# Reading a Binding Surface One Mutation at a Time: a Minibinder on a DUF4258 Domain

The surface covered here is a mixed one. An N-terminal helix of the target offers a greasy stripe edged with positive charge. Beside it lie a loop rich in aromatic residues, the faces of nearby strands, and a small acidic patch in another loop. The target is a DUF4258 domain-containing protein from Bacillota, and the binder is a minibinder of 90 residues built largely from helices.

Target sequence: MSAKVIKAFRKRIEENVKKLFKEGSVKWDPHALAELDNDDITTEEVKAAIDSIELIELYWTHGYYSPKCLLYISIPGKPHTHIVTILSDTHVYVKTGYIVSDAKKFKSDGKTRVKDFEK

Starting binder sequence: DEFEDESFEDFFRRHARHFMGQDVRLMRDFLRLVAEAMEAGDDEDDEEDEAEFRQLINFFMRFARRLLRRNPRLGRLFLRALRAIRRRAQ

Predicted structure:
């Protein structure tokens, strides 16, 4: 029961993120724009690659709001990339985005958290 | 956590009304998925998935308690459903 529910719920969240991105219903935090710019990633590149997203983790620690979603995204010509989003009724809010570079936190596939790392 | 940006937290706190409908929608979707899984008679097994499932139930329990202030009938309905699910998951 629980495994099937969690997988289906995660898939529902992925679908909602894709739908809102394709509809142009995205808001970018200035921090996310700065981080992406530092990594030479444009918002157009993220939008164009949105069908490649995979939900890695959900964070439920923030009160009234939808969970924060850690997403892997495969952008052509770029290393493994993460974006962090929050959903609303009408928009996806992109909190940050960056090229994955910390081997202490994620394995070389850019998707699998190193389980011994707690901090 | 590197992903925690308090400026977004402050934004959502100031505009909490805009997101109340989203939390209700997510909770409704979760309850539908549980009901569908119960009809299918699925197994379970993975301890990590069970832990995440319990975290999700606890999150929605906290939200449903806050919902009681604005919509007591709906809040009580959700709490009853969530308690029943939590008992079955044990």
């Amino acid at each position: 029961m629980s495994a099937k529910v969690i997988k289906a719920f995660r898939k529902r969240i992925e679908e909602n993120v894709k739908k809102l991105f394709k509809e142009g219903s995205v808001k970018w935090d200035p921090h996310a724009l700065a981080e992406l710019d530092n990594d030479d990633i444009t918002t157009e590149e993220v939008k164009a690659a949105i069908d490649s997203i995979e939900l890695i983790e959900l964070y439920w620690t923030h009160g009234y709001y939808s969970p924060k979603c850690l997403l892997y995204i495969s952008i052509p010509g770029k290393p493994h990339t993460h974006i962090v989003t929050i959903l609303s009724d009408t928009h996806v809010y992109v909190k940050t985005g960056y090229i994955v570079s910390d081997a202490k936190k994620f394995k070389s596939d850019g998707k699998t958290r190193v389980k011994d790392f707690e901090k | 956590d590197e992903f925690e940006d308090e400026s977004f937290e402050d934004f959502f706190r100031r505009h909490a009304r805009h997101f109340m409908g989203q939390d209700v929608r997510l909770m409704r979707d979760f309850l539908r998925l549980v009901a569908e899984a119960m009809e299918a008679g699925d197994d379970e097994d993975d301890e990590e998935d069970e832990a995440e499932f319990r975290q999700l139930i606890n999150f929605f329990m906290r939200f449903a308690r806050r919902l009681l202030r604005r919509n007591p009938r709906l809040g009580r309905l959700f709490l009853r459903a969530l308690r029943a699910i939590r008992r079955r998951a044990q």

Two binder helices do most of the work. In helix 1, F8, F11, F12 and F19 lie against the target's strand and loop residues, chiefly Y65, I86 and Y93. Farther along, L26, F30, L33 and V34 cover V5, A8 and F9 of the target's N-terminal helix, while the binder's D29 forms a salt bridge with the target's R12. Helix 2 returns along the same target helix: F53 sits over M1, S2, V5 and I6, E52 pairs with R10, and L56 and F59 reach W60. An acidic binder loop, residues 42 to 45, links the helices near the target's first residues.

The structures and the effects described below are all computed, not measured, so whether any of these proteins really binds is unknown. Each mutant is compared with the parent sequence, the best design so far, and replaces it only if it ranks higher.

## G to R at position 21

Position 21 is in helix 1, near the acidic patch around the target's D89. The glycine has no side chain and makes no steady contact with the target. The mutation puts a long, positively charged arginine there.

Predicted affinity increases, and the mutant becomes the new parent sequence. R21 now lies against D89 and forms a salt bridge with it. Nearby, the backbone of the binder's H18 gains a hydrogen bond with D89, and the binder's F3 reaches W28 and D29 of the target, while R66 loses its packing on Y64. The likely reason is charge: a positive side chain now meets a negative one where there was nothing before.

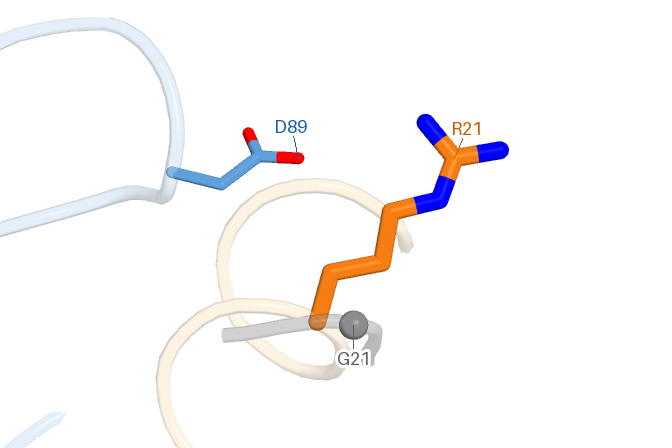
G21R in close-up, with the old side chain gray, the new one orange and the target's D89 blue. In every panel, a dashed line is a polar contact in that particular model; the discussion ignores those that don't recur across predictions.

## E to P at position 52

E52 is in helix 2, facing the target's N-terminal helix. Its side chain packs against I6 and forms a salt bridge with R10. The mutation replaces it with proline, which is uncharged and has a ring closed onto its own backbone.

By the score, the mutant is far inferior, and the parent sequence stands. The prediction does not settle on a reliable placement for this mutant, so its contacts cannot be read. Proline is a well-known helix breaker, and the probable cause is damage to helix 2 itself, on top of the lost charge.

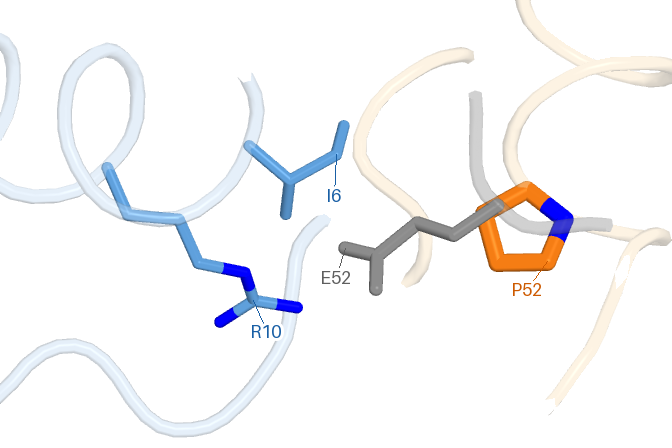
E52P, with the mutant laid onto the earlier design's pose and the target's I6 and R10 shown.

## H to K at position 18

H18 sits in helix 1, one turn before R21. In the parent sequence it holds D89 in three ways: a hydrogen bond from its backbone, another from its side chain, and packing of the ring. The mutation exchanges the ring for lysine's flexible, positively charged chain.

Computed binding goes down, so H18 is kept. The backbone hydrogen bond with D89 survives, but both side-chain contacts disappear. It seems that a positive charge alone does not make up for the contacts the histidine side chain provides.

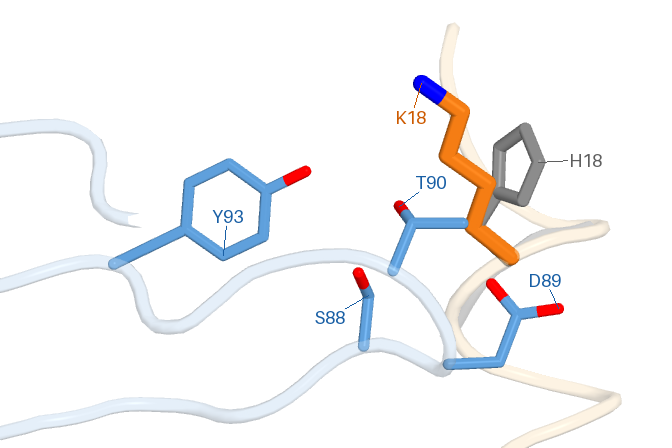
H18K in close-up, with the target's S88, D89, T90 and Y93 shown.

## F to P at position 53

F53 is next to E52 in helix 2. Its aromatic ring covers M1, S2, V5 and I6 at the start of the target's helix, one of the broadest contacts in the interface. The mutation puts proline here.

The mutation is predicted to be strongly deleterious, and the parent sequence is unchanged. Once more the model gives no trustworthy pose, so there are no new contacts to describe. Two losses probably combine: a large greasy ring is gone, and a proline interrupts the helix.

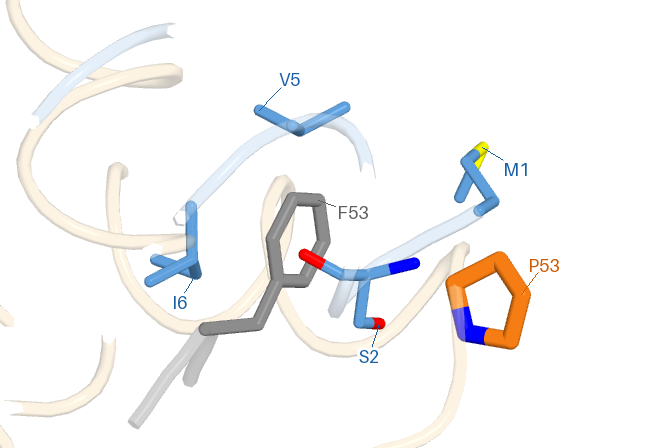
F53P, with the mutant laid onto the earlier design's pose and the target's M1, S2, V5 and I6 shown.

## D to S at position 49

D49 lies near the start of helix 2, where it packs against the target's small A3. The mutation trades a charged side chain for serine, which is smaller and neutral.

This mutant is superior by the score and becomes the parent sequence. S49 touches both S2 and A3. The neighboring loop shifts too: the backbone of E44 gains hydrogen bonds with M1, S2 and A3, while D45 gives up its packing on S2 and its side-chain hydrogen bond to the backbone of A3. F3 also lets go of W28. A plausible reading is that a small, uncharged side chain sits more easily against small target residues than an aspartate does.

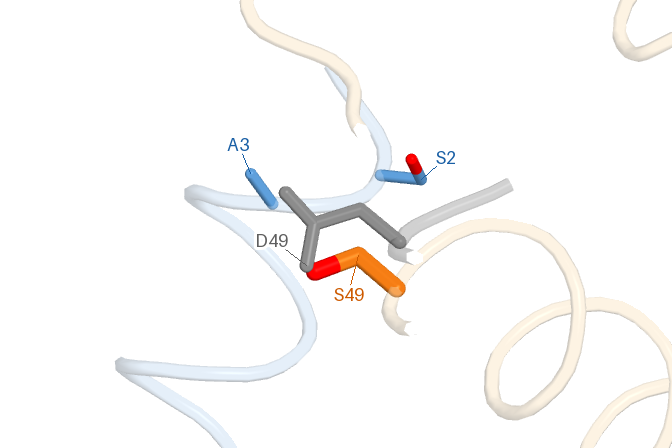
D49S in close-up, with the target's S2 and A3 shown.

## E to I at position 6

E6 is near the beginning of helix 1 and has no steady contact with the target. The mutation replaces its negative charge with a branched, greasy side chain.

Predicted affinity decreases, and E6 remains. I6 of the binder finds no target partner either. The changes are elsewhere: H18 loses both of its hydrogen bonds with D89 and F12 loses Y64, while Q55 gains W60 and F59 gains P67. The weakened hold on D89 may contribute, but nothing at position 6 itself explains the result.

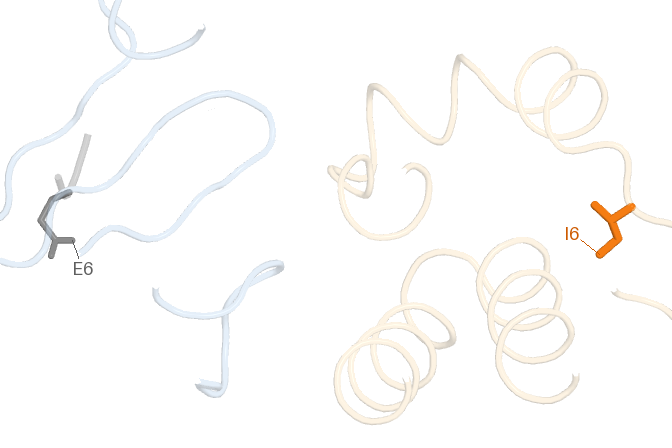
E6I, with the old binder laid onto the new pose and no target residue close enough to be drawn.

## Q to N at position 22

Q22 follows R21 in helix 1 and packs against L87, S88 and D89. The mutation to asparagine keeps the amide group but shortens the side chain by one carbon.

The mutation is predicted to be neutral, and Q22 is retained. N22 touches the same three target residues. The likely explanation is simple similarity: the polar group is the same, and the shorter chain still reaches.

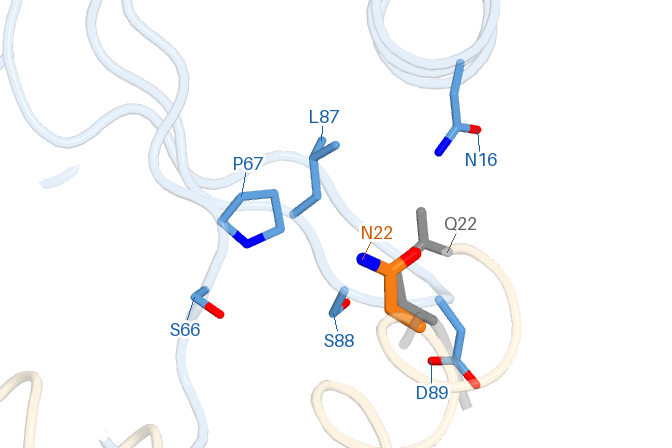
Q22N in close-up, with the target's N16, S66, P67, L87, S88 and D89 shown.

## L to Y at position 33

L33 is in the second half of helix 1, pressed against A8 and F9 on the target's helix. The mutation brings in a larger aromatic ring that carries a polar hydroxyl.

The mutant is inferior by the score, and L33 stays. Y33 keeps A8 and F9 and adds R12, so contact is not lacking at the site itself. Farther away, however, H18 loses all its contacts with D89. One possible reason is that the hydroxyl is poorly suited to a greasy spot, though the distant loss may matter as much.

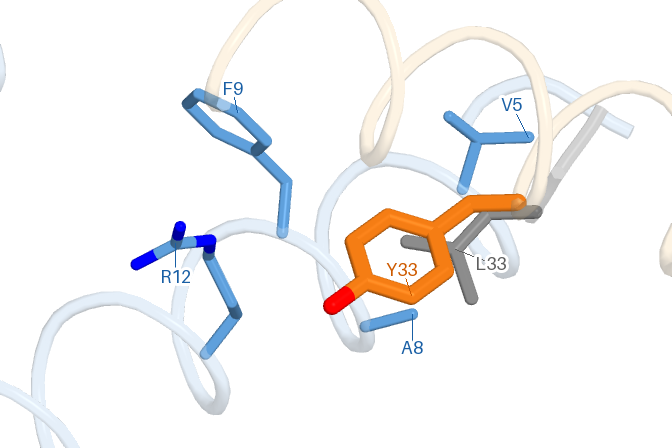
L33Y in close-up, with the target's V5, A8, F9 and R12 shown.

## E to N at position 9

E9, in the first part of helix 1, has no steady contact with the target. The mutation removes its charge but leaves a polar side chain.

Computed binding holds level, so the parent sequence carries on. N9 makes no steady contact either, which fits a position that takes little part in the interface.

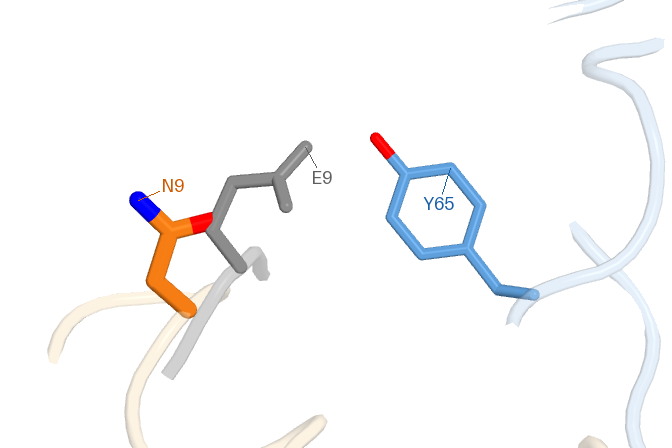
E9N in close-up, with the target's Y65 shown.

## D to E at position 5

D5 belongs to the loop before helix 1. Its negative charge lies close to the target's D29, also negative, a mildly unfavorable pairing. The mutation keeps the charge and lengthens the side chain.

There is next to no change in predicted affinity, and D5 remains. E5 no longer sits close to the target's D29 and has no steady contact of its own. Easing this repulsion seems to be worth little here.

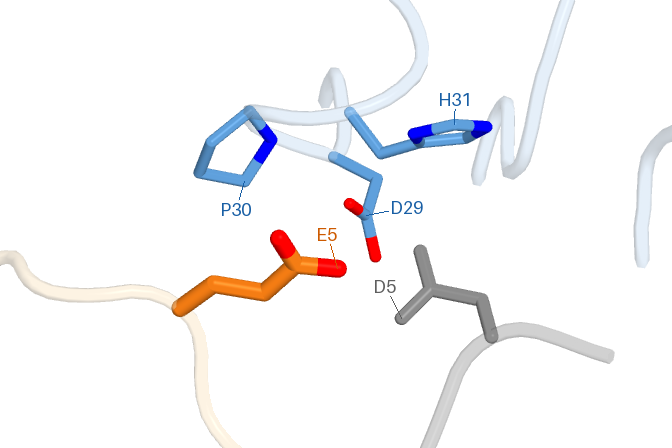
D5E, with the old binder laid onto the new pose and the target's D29, P30 and H31 shown.

## D to N at position 43

D43 is in the acidic loop between the helices, where it only grazes the target's M1. The mutation keeps almost the same shape but takes away the negative charge.

The mutation is predicted to be deleterious, and D43 is kept. N43 grazes M1 just as before, and the only new contact is a distant one, F3 on Y59. With size and contact nearly constant, the missing charge is the natural suspect, although the contacts alone do not prove it.

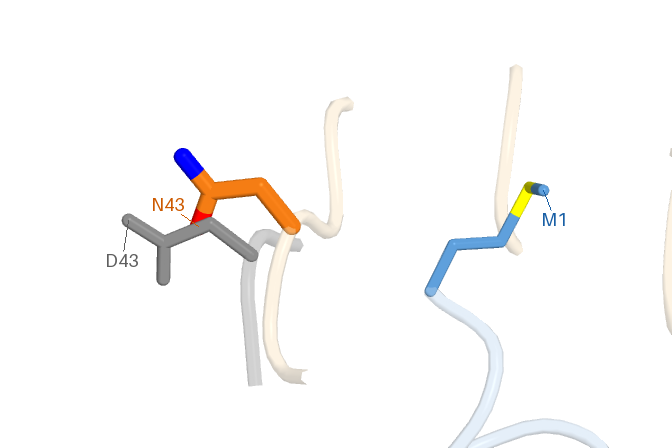
D43N in close-up, with the target's M1 shown.

## L to F at position 33

This mutation returns to L33 and its place over A8 and F9. Phenylalanine brings an aromatic ring about as large as tyrosine's, but without the hydroxyl.

This time the mutant scores about level with the parent sequence, which stays in place. F33 touches V5, A8, F9 and R12. In the loop, E44 loses its backbone hydrogen bonds with S2 and A3, while D45 regains contacts with the same two residues. Since this ring is tolerated, size alone probably does not account for the poorer result with tyrosine, which leaves the polar hydroxyl as a reasonable suspect.

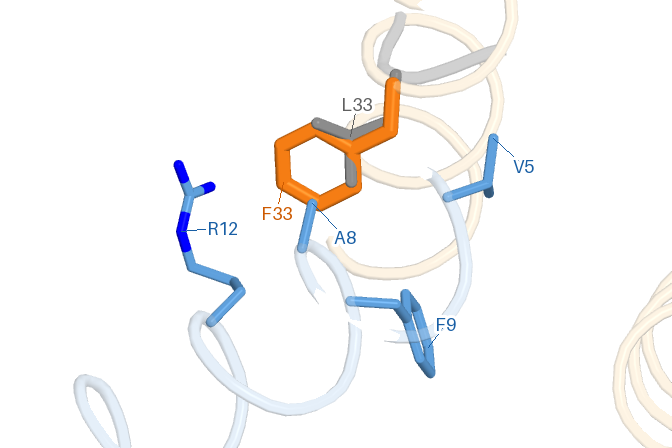
L33F in close-up, with the target's V5, A8, F9 and R12 shown.

## F to W at position 19

F19 is in the middle of helix 1, set among Y65, I86, L87, S88 and Y93. The mutation swaps its ring for tryptophan's larger double ring.

Predicted affinity drops, and F19 is retained. W19 reaches S66 and keeps I86 and S88, but it loses Y65, L87 and Y93. H18 also loses its backbone hydrogen bond with D89 and its packing there. The pocket is probably too snug for the bulkier ring, which touches fewer residues despite its size.

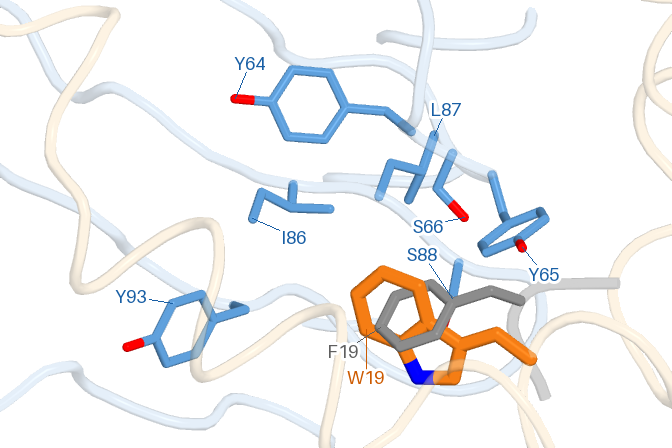
F19W in close-up, with the target's Y64, Y65, S66, I86, L87, S88 and Y93 shown.

## E to S at position 50

E50 neighbors S49 in helix 2 and makes only marginal contact with the target's S2. The mutation puts a short, neutral serine in place of the charged glutamate.

By the score this mutant is inferior, so E50 stays. S50 does gain a hydrogen bond to S2, and F11 newly touches K27. These contacts do not explain the decline; they show only that an added hydrogen bond does not guarantee a better prediction.

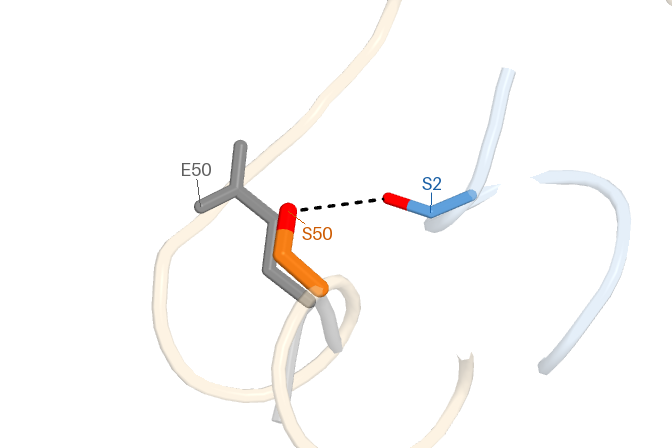
E50S in close-up, with the target's S2 shown.

## L to V at position 26

L26 sits in helix 1 between two greasy target residues, F9 and P67. The mutation keeps the side chain greasy but makes it shorter.

Computed binding falls, and L26 remains. V26 still packs against F9 but no longer reaches P67. The smaller side chain likely leaves part of this greasy contact unfilled.

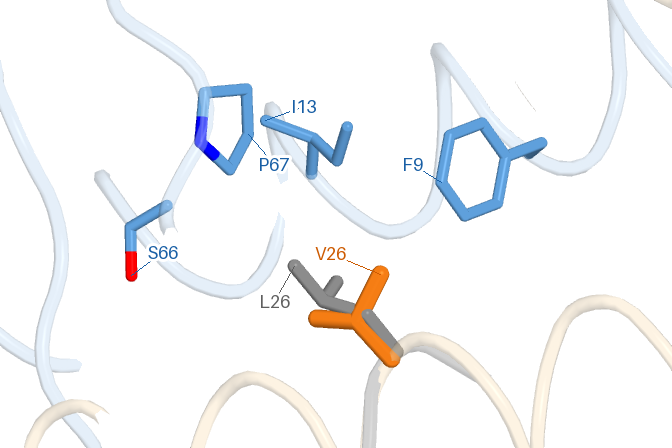
L26V in close-up, with the target's F9, I13, S66 and P67 shown.

## D to E at position 43

Position 43 comes up again, with D43 still only grazing M1. Glutamate keeps the negative charge that asparagine removes and adds length.

The mutation is predicted to be neutral, and the parent sequence holds. E43 also just grazes M1. Elsewhere, R25 gains a hydrogen bond to N16, the binder's D29 touches R12 and R66 touches G63, while E44 loses its backbone hydrogen bond with S2. Together with the asparagine result, this suggests that negative charge matters more here than exact length.

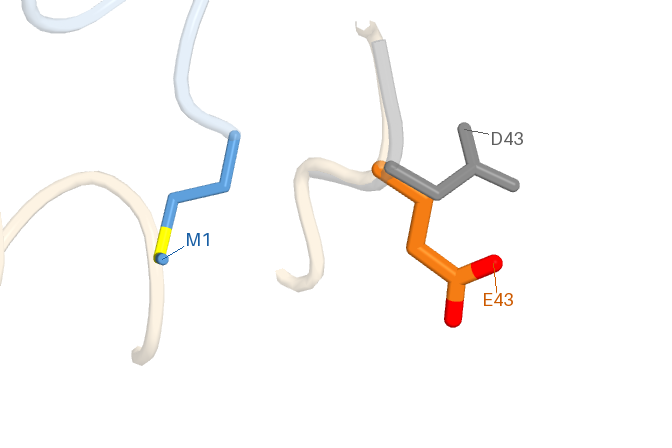
D43E in close-up, with the target's M1 shown.

## The best design

The best design carries two mutations, G21R and D49S, and is predicted to bind far better than the starting sequence. Each improves the score when added to the parent sequence of its time.

Final binder sequence: DEFEDESFEDFFRRHARHFMRQDVRLMRDFLRLVAEAMEAGDDEDDEESEAEFRQLINFFMRFARRLLRRNPRLGRLFLRALRAIRRRAQ

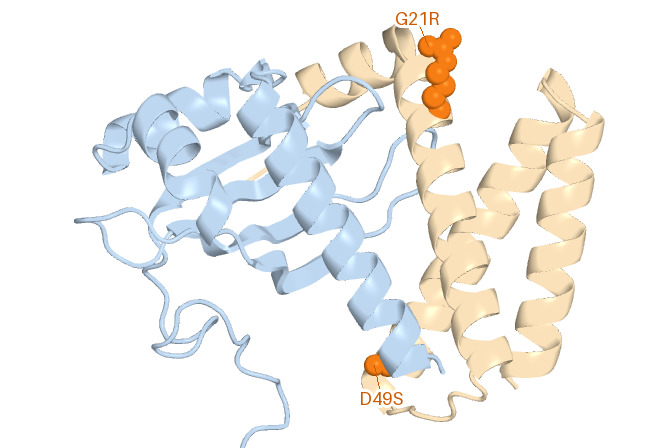
The whole final complex, target pale blue and binder pale orange, with the side chains that differ from the start, R21 and S49, as orange spheres.

## What this target wants from a binder

The predictions favor a greasy core read by two intact helices. Against the target's V5, A8 and F9, position 33 accepts leucine or phenylalanine but not tyrosine, and position 26 favors leucine's full length over valine. Near Y65, I86 and Y93, position 19 favors phenylalanine over the larger tryptophan. In helix 2, F53 covers the start of the target's helix and E52 pairs with R10. Proline at either place is predicted to be very costly, though those trials cannot separate the lost side chain from the damaged helix.

Around this core, charge should match the surface. The target's D89 favors a positive arginine at 21 and histidine at 18, where lysine's charge is not enough. Near the target's first residues, position 43 favors a negative side chain and position 49 a small, neutral one. Removing the charge at 50 lowers the score for reasons the contacts do not show, so the gain from serine at 49 should not be assumed for its neighbors.

Positions 5, 9 and 22 tolerate the conservative or polar changes tried. Position 6 is a caution: it touches nothing steadily, yet a greasy isoleucine there is predicted to hurt. What the predictions advise against is proline within the helices, excess bulk in a snug pocket, and greasy side chains with no partner.